The target is a DUF1844 domain-containing protein from Halobacteriales.

Target sequence: MTHGELTKASDLLESAATDTGNDDARERLGDLAGQLERLSTADSGADHGRLARIQSALNELKRGDGADVAETIDEADDTINEFRSDLEGV

Starting nanobody, numbered sequentially along the chain: QVQLVESGGGLVQAGGSLRLSCAASGFTLSGLMVHWYRQAPGKEREWVAAISVRGGTTHYADSVKGRFTISRDNAKNTVYLQMNSLKPEDTAVYYCNVIRKDESGRLTDYWGQGTQVTVSA

Here is the predicted structure of the unmutated complex.
Amino acid sequence: MTHGELTKASDLLESAATDTGNDDARERLGDLAGQLERLSTADSGADHGRLARIQSALNELKRGDGADVAETIDEADDTINEFRSDLEGV
Amino acid sequence: QVQLVESGGGLVQAGGSLRLSCAASGFTLSGLMVHWYRQAPGKEREWVAAISVRGGTTHYADSVKGRFTISRDNAKNTVYLQMNSLKPEDTAVYYCNVIRKDESGRLTDYWGQGTQVTVSA
Repeated sequence: MTHGELTKASDLLESAATDTGNDDARERLGDLAGQLERLSTADSGADHGRLARIQSALNELKRGDGADVAETIDEADDTINEFRSDLEGV
Repeated sequence: QVQLVESGGGLVQAGGSLRLSCAASGFTLSGLMVHWYRQAPGKEREWVAAISVRGGTTHYADSVKGRFTISRDNAKNTVYLQMNSLKPEDTAVYYCNVIRKDESGRLTDYWGQGTQVTVSA
């Protein structure tokens, strides 16, 4: 099963990684984008716990090393919340 | 100057096939993830497929998996959506989408104008 929201969120984070001027943020954003991509194709892997950990890391980045791409991080976070809302409705 | 142009839509009978194209001008697609979306009248836009440069992977919505194939030809700066075994519920305007910097340097969604696909029973 492929989840379009997680695929889009991964694209947003990879784009943010390309755009940031901070090397540590670039590395972390790329890693988080990869995690979202893997979750987007998992049959049963995407759960609230894993997504919450990713969103916590994004929040840390937004307030620190990734502040220069905070707007894009916020968009990715919103997209993950859309996905999580669909999980709750099942 | 900078634009995405979808083409290849049309009227087709159920069970038929169409190949859509998304051509970029003014910028290069090869480093970008390209998404296809569709929107039927009165409905919300629906994600259909995406092709990534990272890992060389493709992604599909469950409703089209096995019937649609996304591909890219970087030499032609174009992404394709091959649609087989078309059903009336595939009727929609199809849009391609990328995220790239706008003229102010902000990462922004870019959309084409769309191409109409109509599948008759």

Nothing here is measured: all structures and effects on binding are a model's predictions.

Problem: Round 1 makes S52Y, R54K and N97D in the binder. In CDR2, S52 has no steady contact and R54 forms a salt bridge with target E14; in CDR3, N97 hydrogen-bonds to target K8. How does this compare with the baseline, the starting design?

Solution: It ranks far worse, and the binder cannot be placed reliably, so its new contacts are unknown. Lysine keeps arginine's charge and aspartate could attract K8, which suggests that matching charges is not enough.

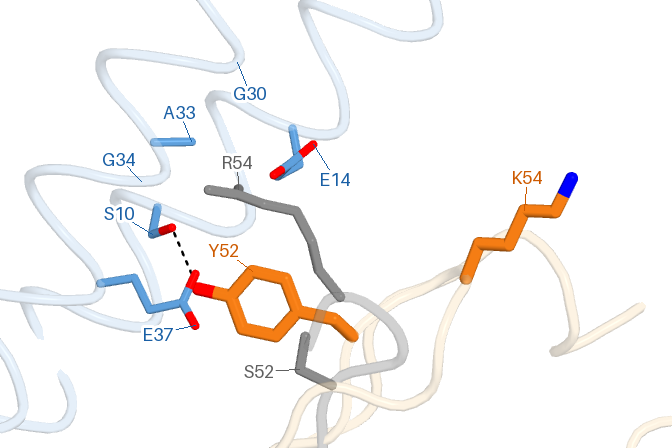
S52Y and R54K near target E14 and E37, with old side chains gray, new ones orange and target residues blue. In every panel, a dashed line is a polar contact in that particular model; the description keeps to bonds found in a majority of the models.

Problem: Round 2 tries M33S and D109F. M33 in CDR1 rests against target T7 and D11. D109 in CDR3 pairs with target K8 but lies near the like-charged E75. What follows?

Solution: The variant comes out far behind, with no dependable placement. Phenylalanine removes any repulsion from E75 but also the attraction to K8, perhaps a poor trade. Polar serine may share the blame.

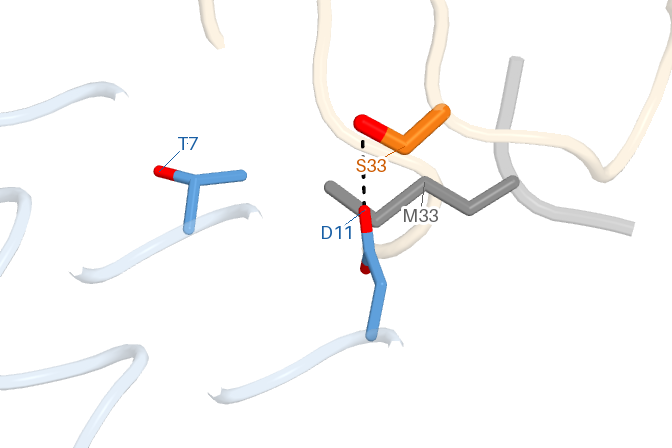
M33S beside target T7 and D11.

Problem: Round 3 puts N97Y and L107H into CDR3, where N97 bonds to target K8 and L107 lies against target S15 and T72. How do two rings fare?

Solution: Predicted binding is much weaker, and the geometry is uncertain. Tyrosine may be too large to reproduce asparagine's hydrogen bond, and histidine may fit poorly where an aliphatic side chain sat.

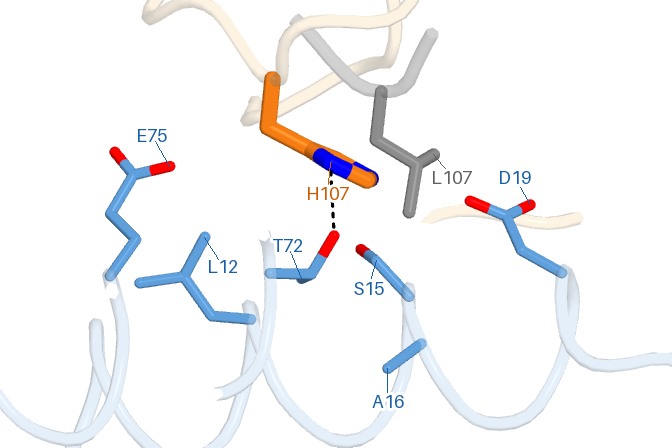
L107H among target L12, S15, D19 and T72.

Problem: Round 4 combines A50R with L107Y. A50 in CDR2 only grazes target T7, while L107 meets target S15 and T72. Where does this rank?

Solution: Far below the baseline, without a trustworthy model of the complex. Both side chains grow, so crowding is plausible, and arginine may also bring positive charge toward target K8.

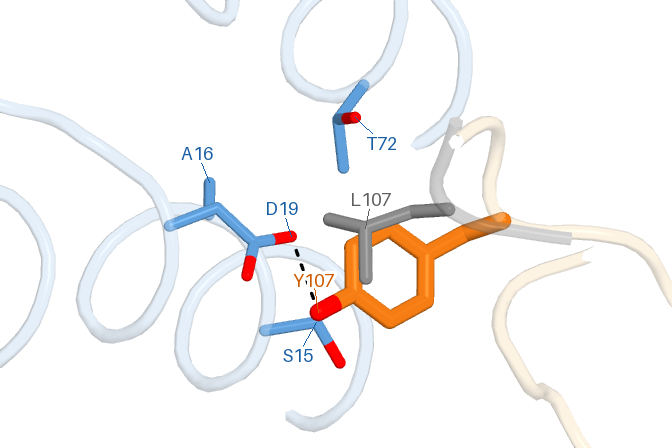
L107Y near target S15, D19 and T72.

Problem: Round 5 makes R54K and D109L, at residues that form salt bridges with target E14 and K8 respectively. What is the effect?

Solution: The design ranks worse, though less severely than the earlier variants, and its position is unresolved. Leucine cannot pair with K8, and lysine may hold E14 less well than arginine's broad guanidinium group does.

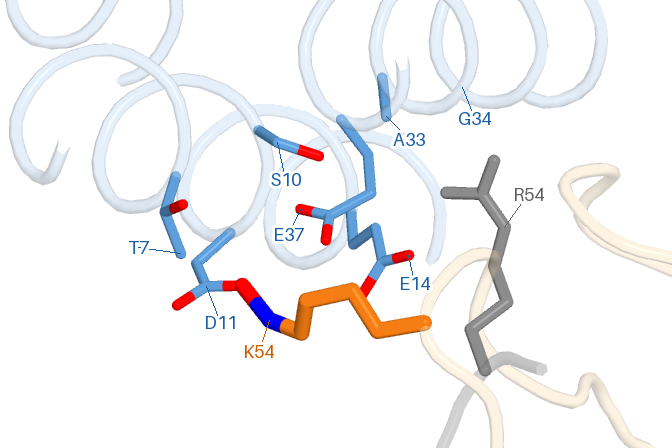
R54K with target D11, E14 and E37.

Problem: Round 6 pairs M33A with I99L. M33 touches target T7 and D11, and I99 in CDR3 sits against target K8, D11 and L12. How does the pair do?

Solution: It falls far behind in the prediction, leaving no reliable contacts to inspect. Leucine is as hydrophobic as isoleucine but branches farther from the backbone, which could spoil the fit against the helix. The effect of alanine cannot be separated here.

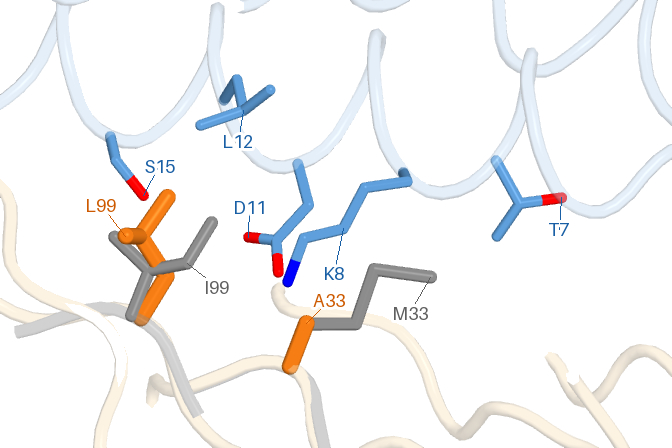
I99L and M33A overlaid on the earlier design's pose, near target T7, K8, D11 and L12.

Problem: Round 7 introduces R54Y and K101Y. R54 pairs with target E14, and K101 in CDR3 with target D19. What do tyrosines do here?

Solution: The variant is predicted to bind far more weakly and finds no clear position. Neutral rings cannot form either salt bridge, and losing both together may be too costly on this acidic helix.

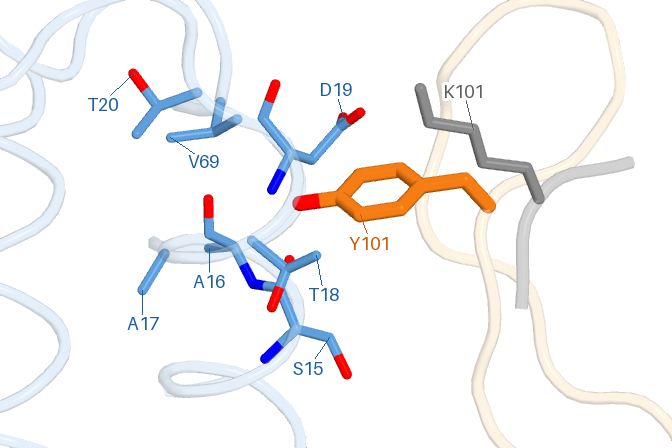
K101Y overlaid on the earlier design's pose, near target S15, D19 and V69.

Problem: Round 8 alters CDR3 with I99P, K101I and R106I. I99 contacts target K8, D11 and L12, while K101 and R106 pair with target D19 and E71. What happens?

Solution: The ranking drops sharply, and the complex is ill defined. Two positive charges disappear, and proline may distort the backbone at the base of the loop.

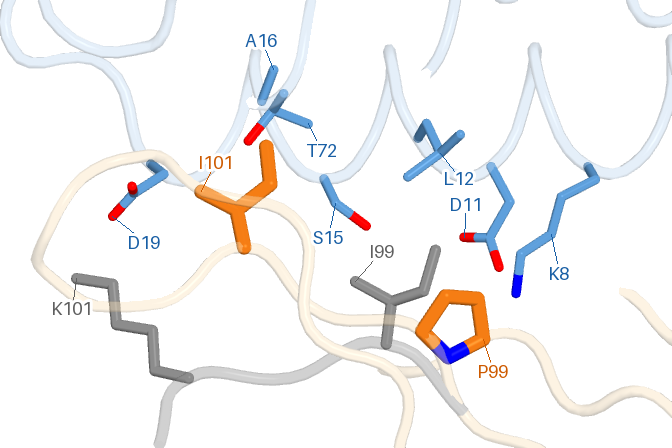
I99P and K101I overlaid on the earlier design's pose, with target K8, L12 and D19.

Problem: Round 9 tests A50M and D109N. A50 lightly brushes target T7, and D109 lies near target K8 and E75. Which way does the prediction move?

Solution: Toward much weaker predicted binding, with no settled arrangement. Asparagine keeps aspartate's shape without the charge that attracts K8, and methionine may need more room than alanine leaves.

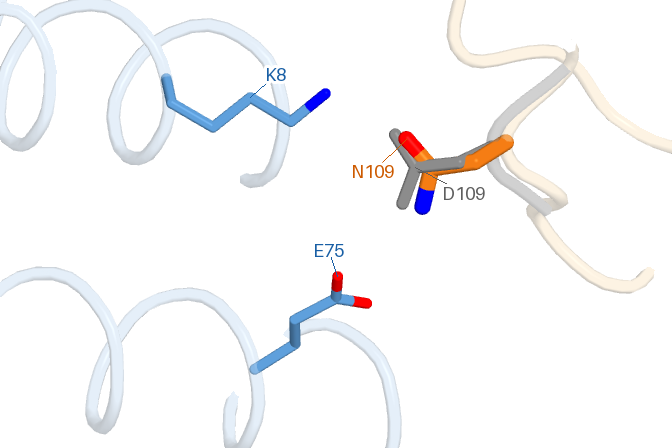
D109N overlaid on the earlier design's pose, beside target K8 and E75.

Problem: Round 10 joins M33A to L107I. M33 lies on target T7 and D11, and L107 on target S15 and T72. How does this compare?

Solution: It is predicted to bind more tightly, and both changes enter the baseline. A33 keeps the D11 contact, and I107 reaches target D19 as well as S15 and T72. Binder S52 gains a hydrogen bond to D11, and binder V53 meets target E14. A smaller residue 33 may let CDR2 approach, though neither change is isolated. Since round 6 also contains M33A, its partner change evidently matters.

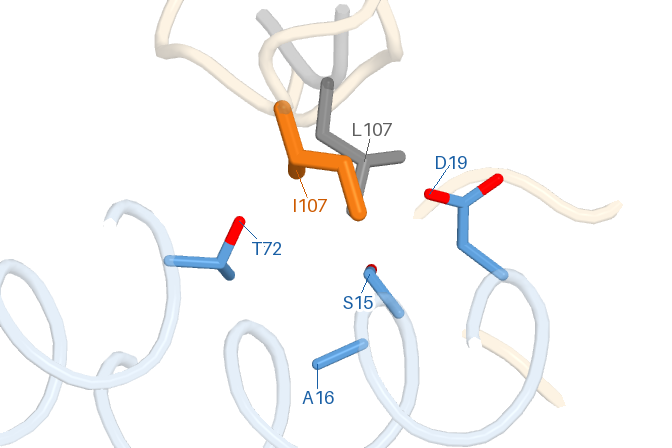
L107I beside target S15, D19 and T72.

Problem: Round 11 applies S52N, K101M and D109E. S52 now bonds to target D11, while K101 and D109 form salt bridges with target D19 and K8. What is the result?

Solution: The design ranks far worse than the new baseline, and its contacts are unclear. Three polar interactions are altered at once. One possibility is that the longer glutamate carries its charge too close to target E75.

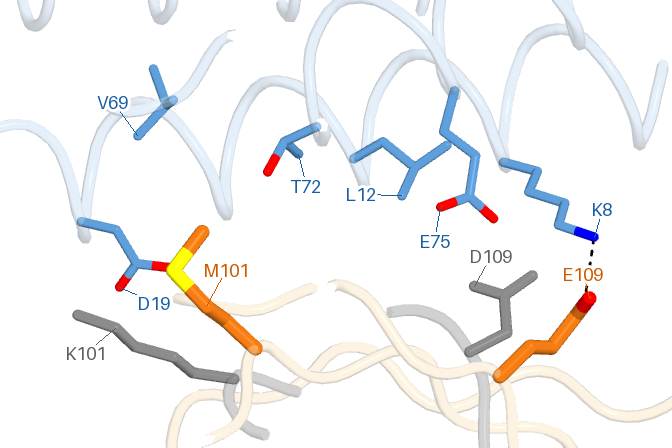
D109E and K101M with target K8, D19, V69 and E75.

Problem: Round 12 makes H35L, K101R and R106N. H35 in CDR1 touches target T7 and K8 and hydrogen-bonds to D11; K101 and R106 pair with target D19 and E71. How does it fare?

Solution: It comes out far behind, with no convincing placement. Arginine preserves the charge at 101, but leucine cannot bond to D11 and asparagine cannot form a salt bridge with E71. Either loss could matter.

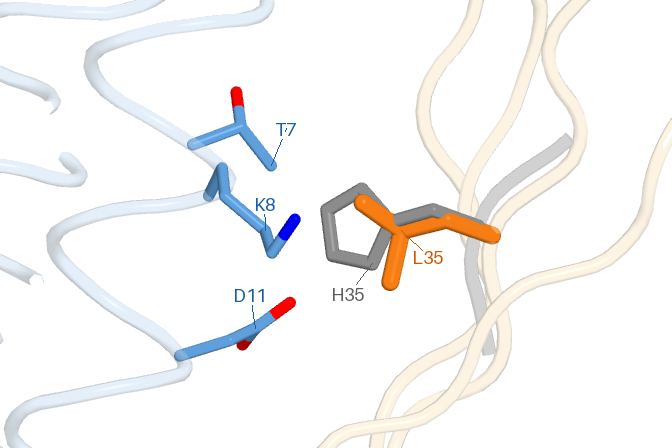
H35L overlaid on the earlier design's pose, near target T7, K8 and D11.

Problem: Round 13 uses H35L with K101L, replacing the partners of target D11 and D19 while retaining binder R106. Where does that leave the design?

Solution: Predicted binding is again far weaker and the complex uncertain. Keeping R106 is not enough. Suspicion falls on the shared loss of histidine's hydrogen bond, although both rounds also change position 101.

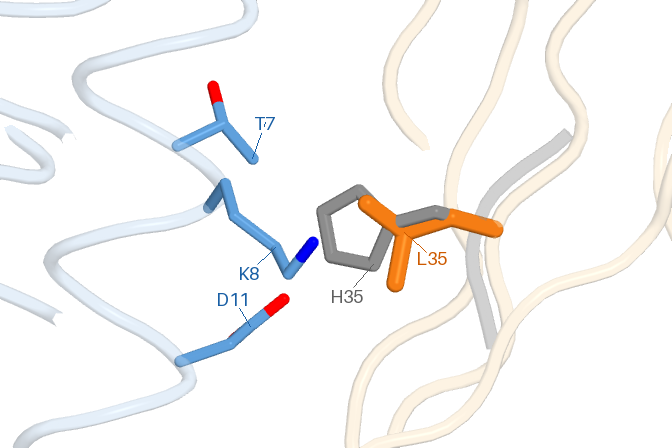
H35L and target T7, K8 and D11, with the variant set onto the earlier design's pose.

Problem: Round 14 brings S52N, G56D and K101M. S52 bonds to target D11, G56 in CDR2 has no lasting contact, and K101 pairs with target D19. What is predicted?

Solution: The variant ranks far better, and all three changes join the baseline. N52 only skims D11, D56 still has no steady partner, and M101 lies against target D19 and V69, whose nonpolar side chain may suit methionine. Binder V53 gains target S15, and binder D62 bonds to the backbone of target T2. Binder I99 trades target D11 for E75, while I107 leaves target S15 and D19.

Round 11 shares S52N and K101M, so the difference lies in adding G56D, keeping D109, or both. Direct contacts do not explain any benefit from D56.

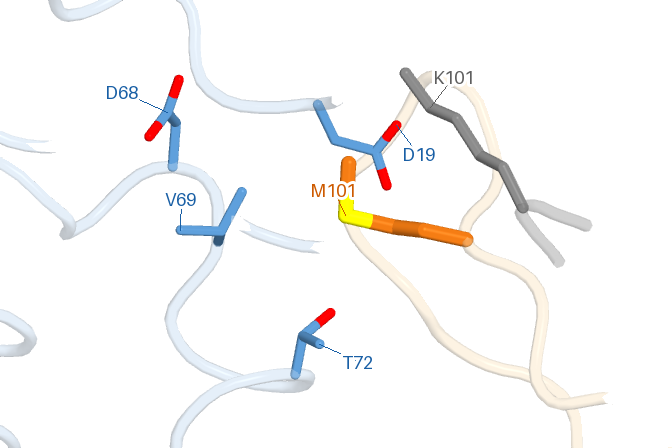
K101M among target D19, D68, V69 and T72.

Problem: Round 15 restores two starting residues through N52S and I107L. N52 has slight contact with target D11; I107 touches target E71, T72 and E75, with a backbone hydrogen bond to E71. What follows?

Solution: The design lands far behind, without a reliable placement. Isoleucine's branching near the backbone may fit this helix better than leucine's, consistent with round 10, but position 52 could also contribute.

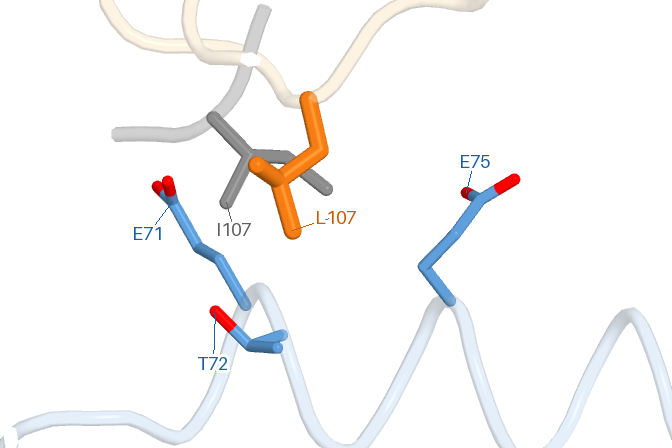
I107L beside target E71, T72 and E75.

Problem: Round 16 tries H35N, N52Y and R54Y. H35 bonds to target D11, N52 skims it, and R54 pairs with target E14. How does the trio rank?

Solution: Far worse, and no clear complex emerges. The shorter asparagine may miss D11, while the tyrosines add bulk to CDR2 and remove the charge facing E14.

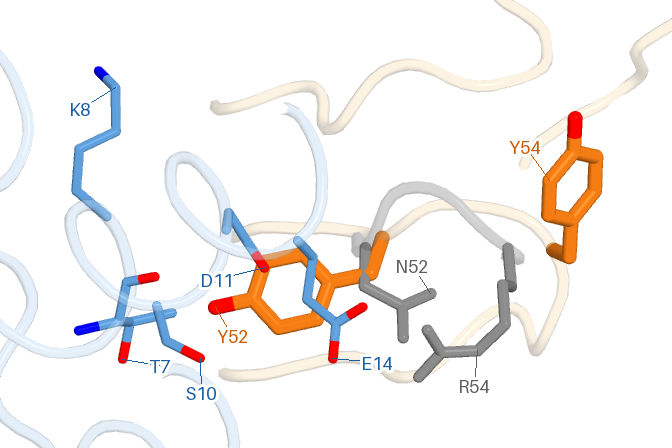
N52Y and R54Y overlaid on the earlier design's pose, near target S10, D11 and E14.

Problem: Round 17 makes A33S, T57V and I99V. A33 touches target D11, T57 in CDR2 grazes target E37, and I99 meets target K8, L12 and E75. What do these changes do?

Solution: They make predicted binding much weaker and leave the geometry in doubt. Valine, one carbon smaller, may underfill the space by L12, but the contacts offer no clear account of so large a drop.

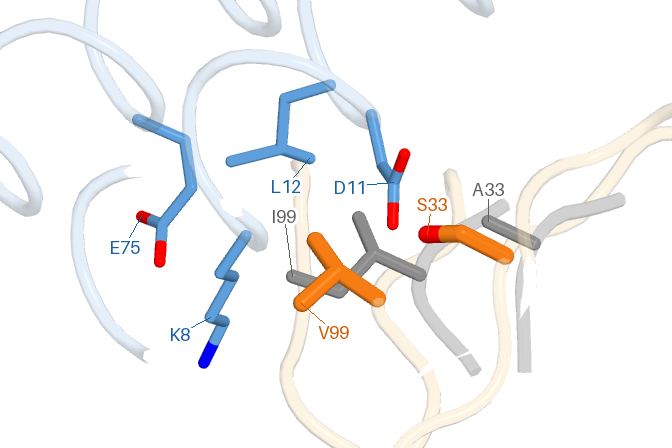
I99V and A33S with target K8, D11, L12 and E75.

Problem: Round 18 combines V53L, I99S and I107F. V53 in CDR2 rests on target E14 and S15, I99 on target K8, L12 and E75, and I107 on target E71, T72 and E75. How does it compare?

Solution: It ranks far worse. L53 keeps only E14. S99 hydrogen-bonds to K8 but gives up isoleucine's packing, while F107 keeps the earlier contacts and adds L12. Binder framework residues D62 and K65 lose their hydrogen bonds to target T2. The new contacts probably cannot repay the lost packing and anchoring.

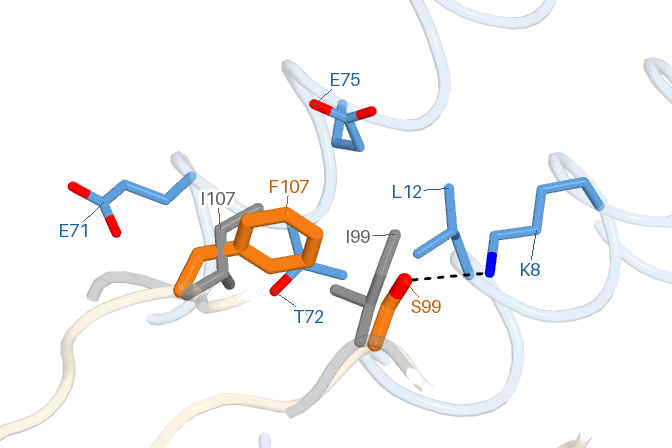
I107F and I99S among target K8, L12, E71, T72 and E75.

Problem: Round 19 introduces H59K, N97D and I107H. H59 in CDR2 touches target T7 and bonds to E37, N97 bonds to target K8, and I107 lies along target E71, T72 and E75. What is the outcome?

Solution: The variant comes out far behind and cannot be positioned with confidence. Lysine and aspartate complement E37 and K8 in charge, but may lose the original hydrogen-bond geometry, and histidine may pack less well than isoleucine.

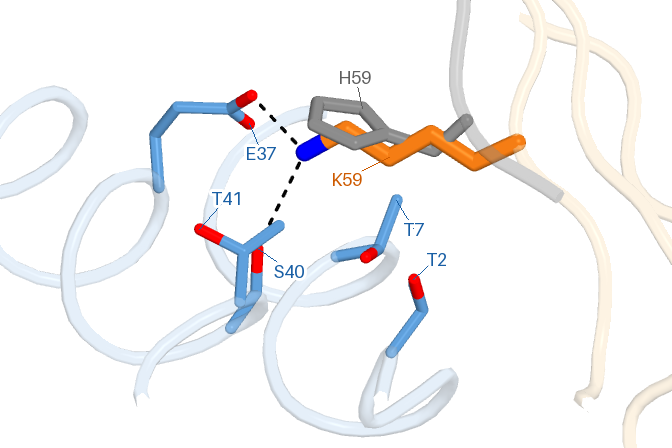
H59K near target T7, E37, S40 and T41.

The best design overall is that of round 14, carrying M33A, S52N, G56D, K101M and L107I. It ranks far better than the start, and its interface is predicted with confidence.

Final sequence: QVQLVESGGGLVQAGGSLRLSCAASGFTLSGLAVHWYRQAPGKEREWVAAINVRGDTTHYADSVKGRFTISRDNAKNTVYLQMNSLKPEDTAVYYCNVIRMDESGRITDYWGQGTQVTVSA

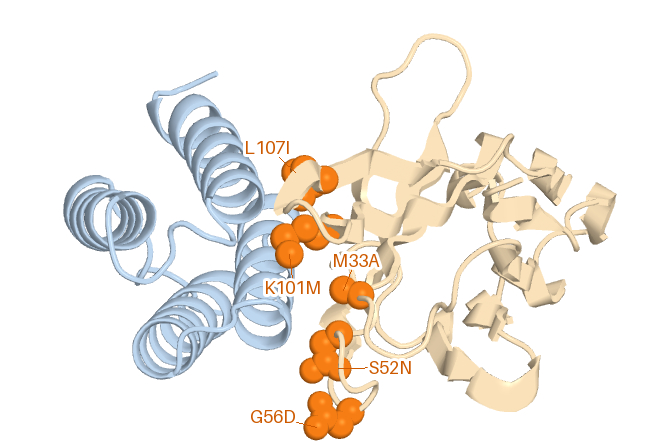
The whole final complex, with the target pale blue, the binder pale orange and side chains that differ from the start as orange spheres.

The predictions favor a binder that meets this target's charged helices with well-placed polar groups: H35 to target D11, R54 to E14, H59 to E37, N97 to K8 and R106 to E71. Between them they favor nonpolar, nonaromatic side chains: a small A33 by target D11, V53 by E14 and S15, I99 by K8 and L12, M101 by D19 and V69, and I107 along E71, T72 and E75. Binder framework residues W47, Y60, D62 and K65 hold the target's N-terminus. N52 and D56 belong to the favored combination despite having little or no contact.

Because changes always come in groups, advice on single positions is an inference. The predictions disfavor designs with rings at binder positions 52, 54 or 107, larger residues at 50, or replacements for H35, R54, N97 or I99. They also favor keeping D109, even though it sits near target E75 and shows no steady salt bridge in the final model. Similar chemistry is no guarantee here, as side-chain length and branching appear to matter alongside charge.